Q: The target is a bacterial anti-sigma factor antagonist, and the binder is a 78-residue minibinder.

Target sequence: MQMRSFWDQDVYVIELAGKLMGGPDSEGFHSQVKEAVQRGGRNVIVDLRGVDWLNSWGVGLLVSAYTTIKNSGGQLALVGCSPKVMTVFKMTRFDSVFIFADSVTGAVSKF

Starting binder: SSPVERVLEIADRALRAGITLARLERFLERSEGRSDKNAIVLPDPNGRPVTVYAPSEEVRDFLIEVVLGMFRNAEENQ

Predicted starting complex, target first:
Amino acid sequence: MQMRSFWDQDVYVIELAGKLMGGPDSEGFHSQVKEAVQRGGRNVIVDLRGVDWLNSWGVGLLVSAYTTIKNSGGQLALVGCSPKVMTVFKMTRFDSVFIFADSVTGAVSKF
Amino acid sequence: SSPVERVLEIADRALRAGITLARLERFLERSEGRSDKNAIVLPDPNGRPVTVYAPSEEVRDFLIEVVLGMFRNAEENQ
């Protein structure tokens, strides 16, 4: 799983690509979430456009980010979910947990 | 909040209180073999059992794996 992250104005963006399945994925991802919070980021976007599959461990990574950011007073949004990924969220009822948008701009408008 | 969000909030509070993966696993074992197939047994921050309900058995099974992932991910980043 590939990851890169950056600030877009006052929003921290974490782009993921490949399969989100836990294990080695967790080390870099947790570090980026902690960095966003430590630098005062309140609004974090995880960009899933490049993610073609996730399992329950991958959802657990997203939940860990969600709870960390929420506990710091911030908000997390997921952008660019494929129809396959969105179907997983809907079938598991996680569609009620996260903020979803098609784009970073769309997510910013929901913050 | 939704039933899924409540499960995640209880699990997150336990994790932040220092409940270990091994201890979580013992609580989750109490969820097995029950007649109410959507139940999940989680520890509260003091290590006491809390029973919470998923919307269905299928979501419950998925949620258990998500909660295990939350705790495993936290341990792997220690």

What does the site look like?

A: It is mostly helical. The target's Val59, Val63, Phe94 and Val97 form a hydrophobic patch, met by the binder's first and third helices. The third helix continues past the target's Trp57 toward His30. All structures and binding effects here are computed rather than measured, and may be mistaken.

Q: Each step mutates the best binder so far, the parent sequence. Is Gly69Ser expected to keep, gain or lose binding?

A: It is likely to gain binding, and becomes the parent sequence. Glycine, in the third helix, only grazes the target's Trp57, while serine rests against it. That contact, and serine's greater tendency to stay helical, may outweigh the loss of a hydrogen bond from binder Asp12 to target Thr67.

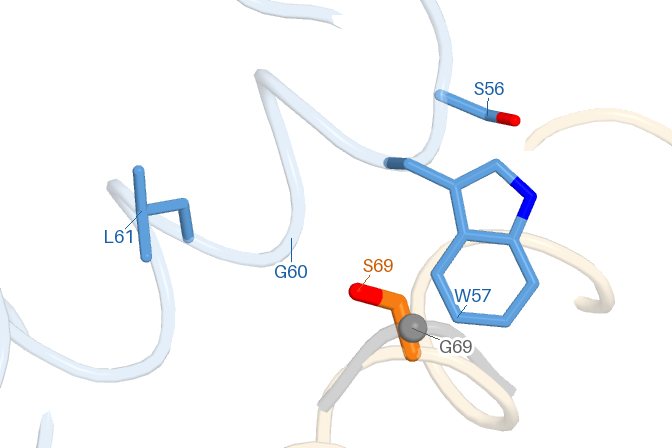
Gly69Ser near target Trp57 and Gly60, with the old side chain gray, the new one orange and target residues blue. These views use one predicted model apiece and draw its polar contacts as dashes; some don't hold up in repeat predictions, and the text doesn't count them.

Q: Do Glu5Asn, Val59Met and Ser69Asn together strengthen the binder's hold?

A: No, predicted binding gets far weaker. In the parent sequence, Glu5 hydrogen-bonds to target Tyr66, Val59 touches target Thr92, and Ser69 meets target Trp57. The variant cannot be placed reliably, so no single mutation can be blamed.

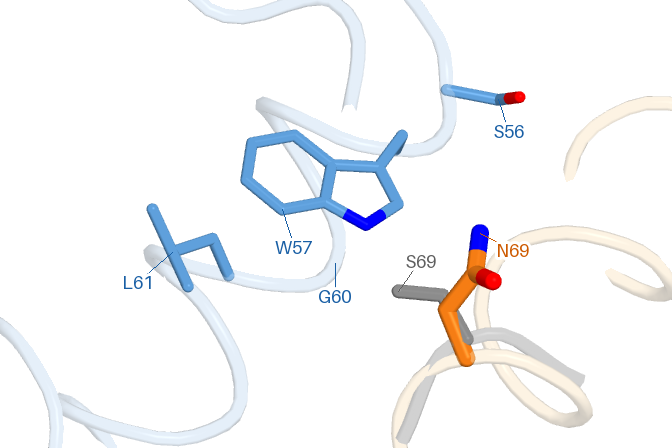
Ser69Asn beside target Ser56, Trp57 and Gly60.

Q: Will the target be bound less tightly after Val4Ile?

A: No, about equally tightly in the prediction, and the parent sequence keeps valine. From the first helix, both side chains reach the target's Arg93, Phe94 and Val97. The extra carbon seems to fit without adding anything.

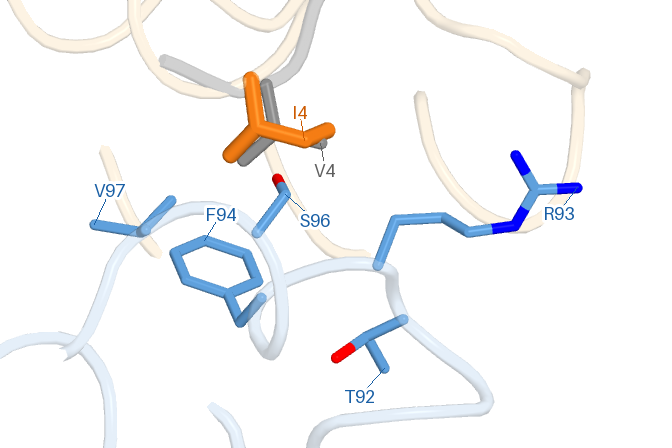
Val4Ile with target Arg93, Phe94 and Val97.

Q: Evaluate Glu5Leu, Val59Tyr and Val66Tyr: better binder, worse binder, or equivalent?

A: A far worse binder is predicted, with no dependable pose. The binder's Val66 normally nestles among the target's Ser56, Val59, Val63 and Phe94, where tyrosine may be too bulky. Leucine also cannot make Glu5's hydrogen bond, so the cause is uncertain.

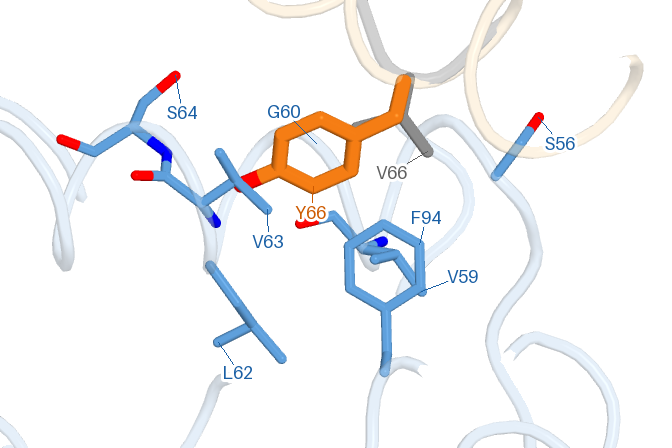
Val66Tyr laid onto the parent's pose, near target Val59, Val63 and Phe94.

Q: Should Ser2His keep, gain or lose binding?

A: It is likely to lose binding. In the binder's opening loop, histidine retains serine's hydrogen bond to target Ser96 and adds packing there. Elsewhere, binder Asp12 regains its bond to target Thr67, and binder Asn77 meets target Glu27. However, binder Val66 leaves target Val63, and binder Ser69 and Arg72 leave target Trp57, which may cost more.

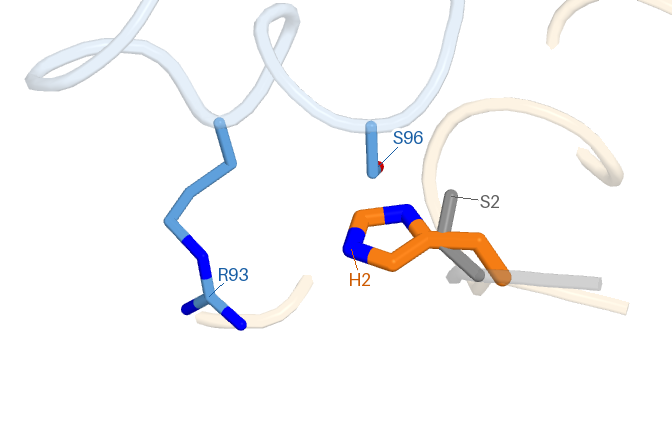
Ser2His beside target Arg93 and Ser96.

Q: Does Glu65Lys strengthen the hold on the target?

A: No, modelled binding gets weaker. This third-helix glutamate only brushes the target's Ser56 and Trp57, whereas lysine lies against Ser56. Binder Arg16 gains a hydrogen bond to target Asn71, while binder Glu5 loses its bond to target Tyr66. The charge reversal may matter, but these contacts do not clearly explain the decline.

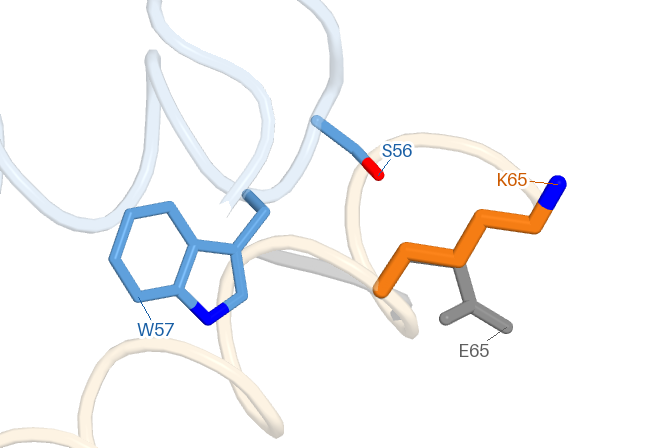
Glu65Lys beside target Ser56 and Trp57.

Q: Will binding be looser after Ala11Phe, Asp12Phe and Val66Ala?

A: Yes, it is expected to be much looser, and no clear pose emerges. Binder Ala11 has no steady contact to lose, but phenylalanine cannot replace Asp12's hydrogen bond to target Asn71. Alanine at 66 probably also leaves a gap over the hydrophobic patch.

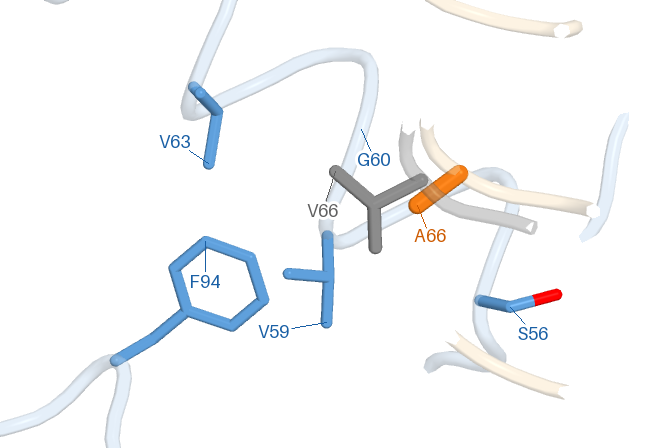
Val66Ala with target Val59, Val63 and Phe94.

Q: Do Leu8Tyr, Leu63Pro and Glu76Leu make a better, worse or equivalent binder?

A: A far worse one by prediction, with its placement unresolved. The binder's Leu8 and Leu63 both normally touch target Phe94, while its Glu76 has no steady partner. Proline lacks the backbone hydrogen that a helix needs, so it may also distort the third helix.

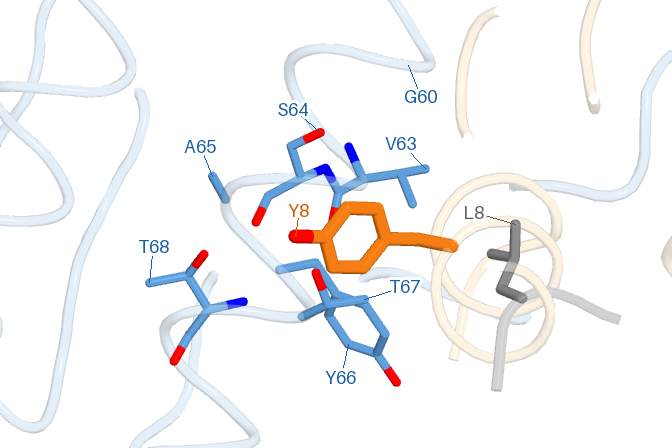
Leu8Tyr laid onto the parent's pose, near target Val63, Tyr66 and Thr67.

Q: What about Leu8Tyr with Ser69Glu and Glu76Asn: is binding kept, gained or lost?

A: A large loss is likely, again without a trustworthy pose. Binder Leu8 covers the target's Val63, Phe94 and Val97, a greasy surface that may not suit a larger ring with a polar tip. Glutamate beside target Trp57 could also be responsible.

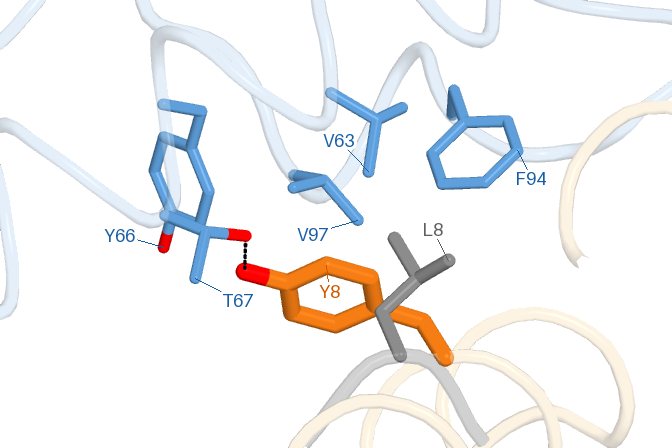
Leu8Tyr with target Val63, Phe94 and Val97.

Q: Does Val4Leu strengthen binding?

A: No, computed binding gets far weaker. Leucine keeps the target's Arg93 and Phe94 but misses Val97. Since isoleucine is the same size and is tolerated, branching next to the backbone may be what suits this position. The lost contact alone hardly explains so large a drop.

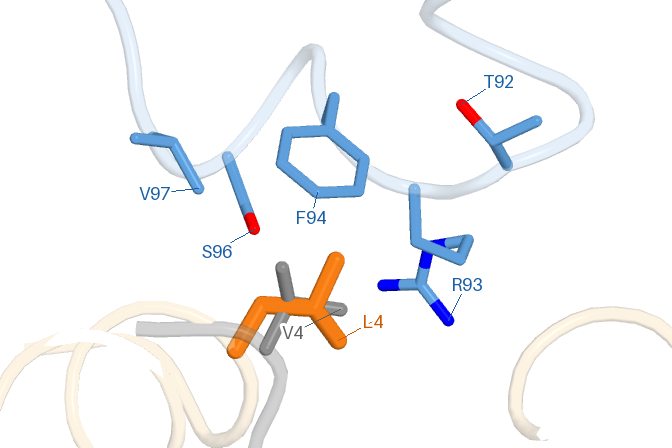
Val4Leu with target Arg93, Phe94 and Val97.

Q: Will the target be held less tightly after Arg13Ser, Met70Leu and Asn73Glu?

A: Yes, far less tightly according to the prediction, which finds no convincing arrangement. In the parent sequence, Met70 touches target Val63, Asn73 hydrogen-bonds to target Ser64, and Arg13 has no steady contact. A branched side chain at 70 or a charge at 73 might spoil that fit.

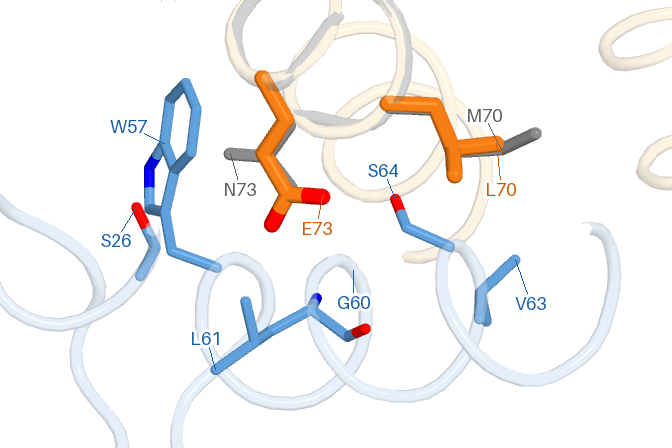
Asn73Glu and Met70Leu laid onto the parent's pose, near target Leu61, Val63 and Ser64.

Q: Evaluate Ser2Tyr, Glu9Tyr and Phe62His: better, worse or equivalent?

A: Far worse in predicted binding, and the binder sits differently. Its residue 2 moves from target Ser96 to His30 and Lys34, and its residue 9 trades a salt bridge with target Lys70 for a faint touch on Trp57. Binder Phe62 lies among target Asn55, Ser56, Val59, Thr92 and Phe94, whereas histidine hydrogen-bonds to the backbone of target Arg93 and contacts Arg93, Phe94 and Val97. Losing a hydrophobic anchor may contribute to the shift.

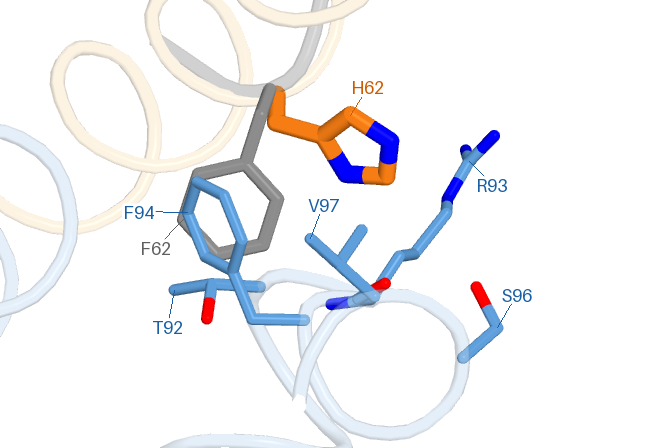
Phe62His with the old binder laid onto the new pose, near target Arg93, Phe94 and Val97.

Q: Are Ser69Gly, Asn73Ala and Glu76Ala expected to keep, gain or lose binding?

A: They are likely to lose a great deal. Glycine gives up target Trp57, and Ala73 exchanges the hydrogen bond to target Ser64 for a glancing contact with Leu61. Ala76 scarcely reaches target Glu27. Binder Val4, Glu5 and Val66 also lose contacts, although Asp12 regains its bond to target Thr67. The trimmed helix probably fits less closely.

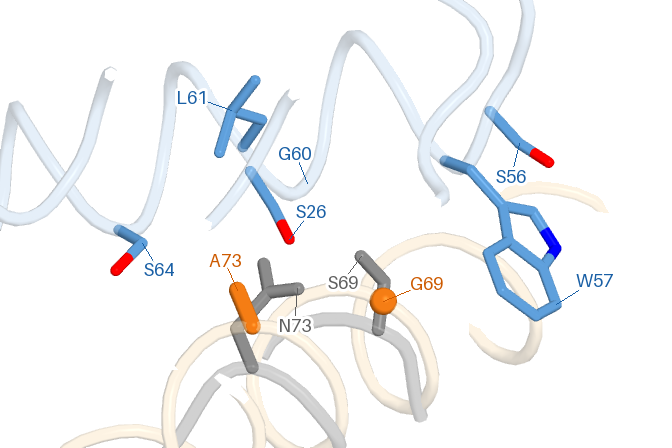
Asn73Ala and Ser69Gly with target Trp57, Leu61 and Ser64.

Q: Do Val59Ile, Phe62Leu and Asn73Gln tighten the binder's grip?

A: No, the predicted grip is far weaker and the pose uncertain. Each mutation preserves general chemistry but changes shape: at 59 against target Thr92, at 62 against the hydrophobic patch, and at 73 against target Ser64. Exact shape appears to matter in at least one of these places.

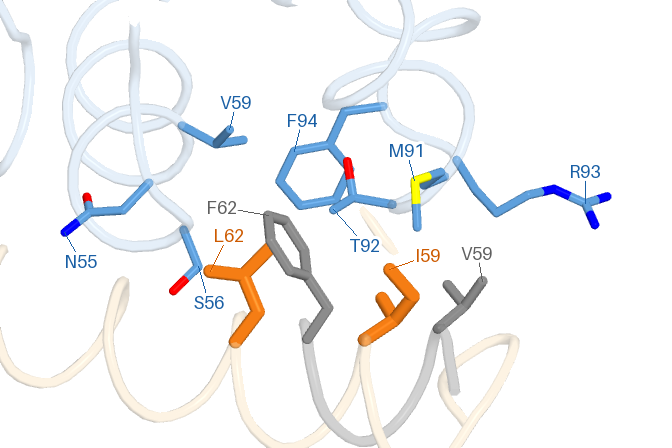
Phe62Leu and Val59Ile with target Ser56, Thr92 and Phe94.

Q: Will the target be bound less tightly after Val59Arg, Glu65Leu and Ser69Tyr?

A: Yes, much weaker binding is expected, with no reliable complex. Arginine brings a long, charged chain to where valine meets target Thr92, and tyrosine may crowd target Trp57. Leucine removes a polar group near target Ser56, but these effects cannot be separated.

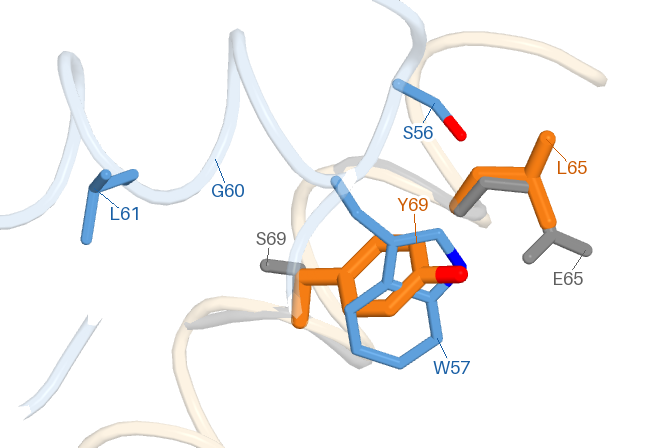
Ser69Tyr and Glu65Leu laid onto the parent's pose, near target Ser56, Trp57 and Gly60.

Q: Is a binder with Val4Tyr, Val66Phe and Ser69Ile better, worse or equivalent?

A: Far worse as modelled, and it has no well-defined position. Both binder valines normally touch target Phe94, and the serine touches target Trp57. All three replacements are larger, so crowding is a plausible cause.

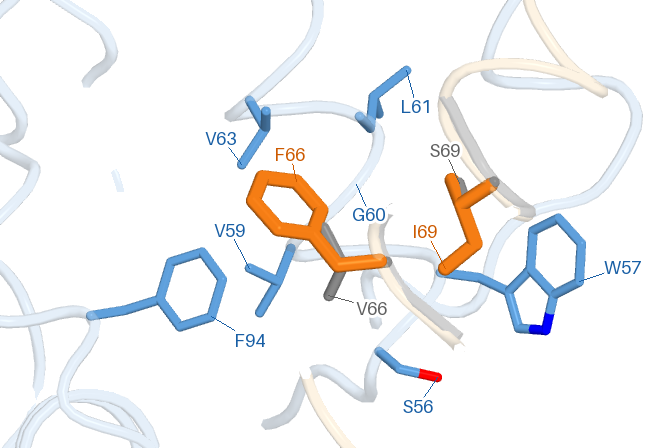
Val66Phe and Ser69Ile laid onto the parent's pose, near target Trp57, Val63 and Phe94.

Q: Would Glu5Met, Glu9Tyr and Glu65Met keep, gain or lose binding?

A: They are likely to lose it heavily, leaving the pose in doubt. The mutations remove the carboxylates that hydrogen-bond to target Tyr66, pair with target Lys70 and lie near target Ser56. Uncharged, greasier side chains may serve these polar partners poorly.

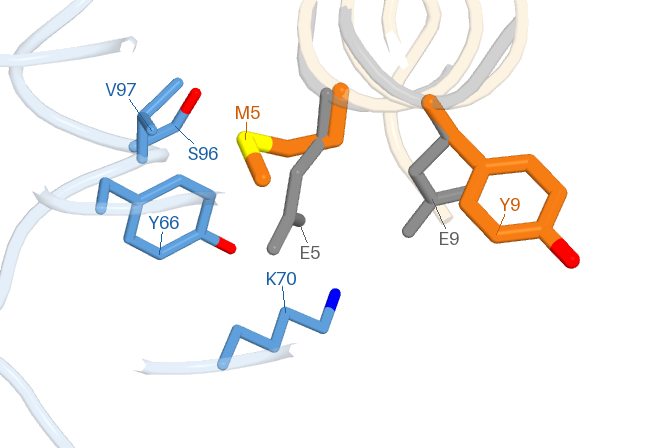
Glu5Met and Glu9Tyr laid onto the parent's pose, near target Tyr66 and Lys70.

Q: Do Asn38Arg, Glu65Asp and Arg72Leu strengthen the hold on the target?

A: Yes, they strengthen predicted binding, and all three join Ser69 in the parent sequence. Where glutamate only skims the target's Ser56 and Trp57, the shorter aspartate sits against both and hydrogen-bonds to Ser56. Binder residue 38, in a loop, has no steady contact either way, and Leu72 gives up arginine's contact with target Trp57. Binder Leu68 now meets that tryptophan, and Ser69 reaches target Gly60.

Asp65 is a plausible contributor, though no variant isolates it. Binder Val4 loses target Val97 and binder Glu5 loses its bond to target Tyr66, so neither contact seems essential.

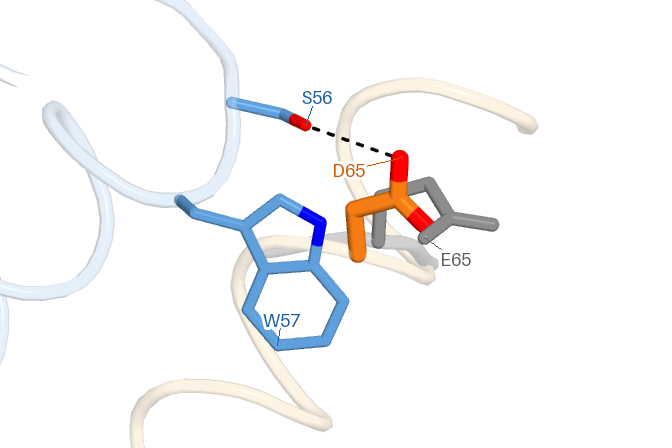
Glu65Asp beside target Ser56 and Trp57.

Q: Will binding be less tight after Asp12Asn, Val59Glu and Phe62Met?

A: Yes, it is predicted to be far less tight than with the new parent sequence, and no credible pose forms. Glutamate puts a charge where valine meets target Thr92, and methionine removes the ring lying against target Phe94. Either could hurt, as could altering the binder's partner for target Asn71.

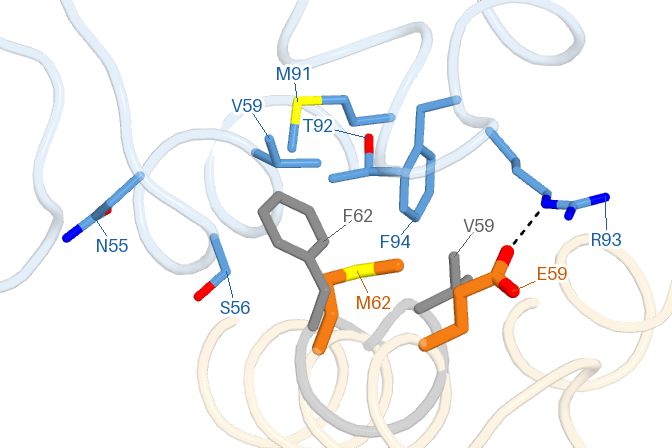
Phe62Met and Val59Glu with target Ser56, Thr92 and Phe94.

Q: Which design is best overall?

A: The one carrying Asn38Arg, Glu65Asp, Gly69Ser and Arg72Leu. It is predicted to bind far better than the starting design, with a confidently modelled interface.

Final binder: SSPVERVLEIADRALRAGITLARLERFLERSEGRSDKRAIVLPDPNGRPVTVYAPSEEVRDFLIDVVLSMFLNAEENQ

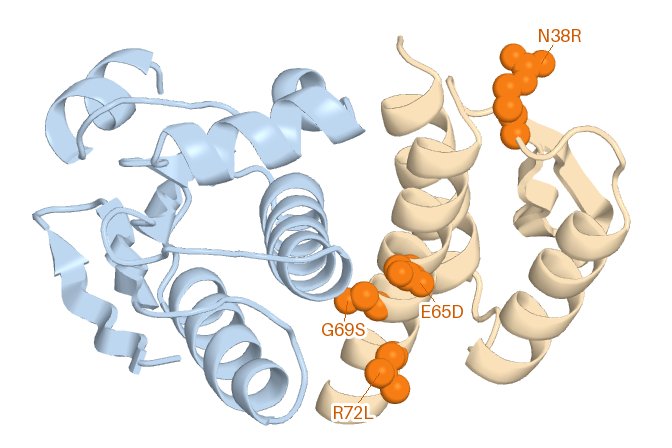
The final complex, with the target pale blue, the binder pale orange and side chains that differ from the start as orange spheres.

Q: What does this target want from a binder?

A: The predictions favor closely fitted hydrophobic side chains around the target's Val63, Thr92 and Phe94. The binder supplies Leu8, Val59, Phe62, Leu63, Val66 and Met70, with valine or isoleucine at 4. Beside the target's Ser56, Trp57 and Gly60, they favor short polar residues, the binder's Asp65 and Ser69, with Leu68 against the tryptophan. Hydrogen bonds complete the edges, from binder Asp12 to target Asn71 and from binder Asn73 to target His30 and Ser64.

As single binder mutations, the predictions disfavor histidine at 2, lysine at 65 and especially leucine at 4. They also disfavor combinations that reshape positions 8, 59, 62, 66 or 73, enlarge Ser69, or put proline in the third helix, although the share of each mutation in those losses is unknown.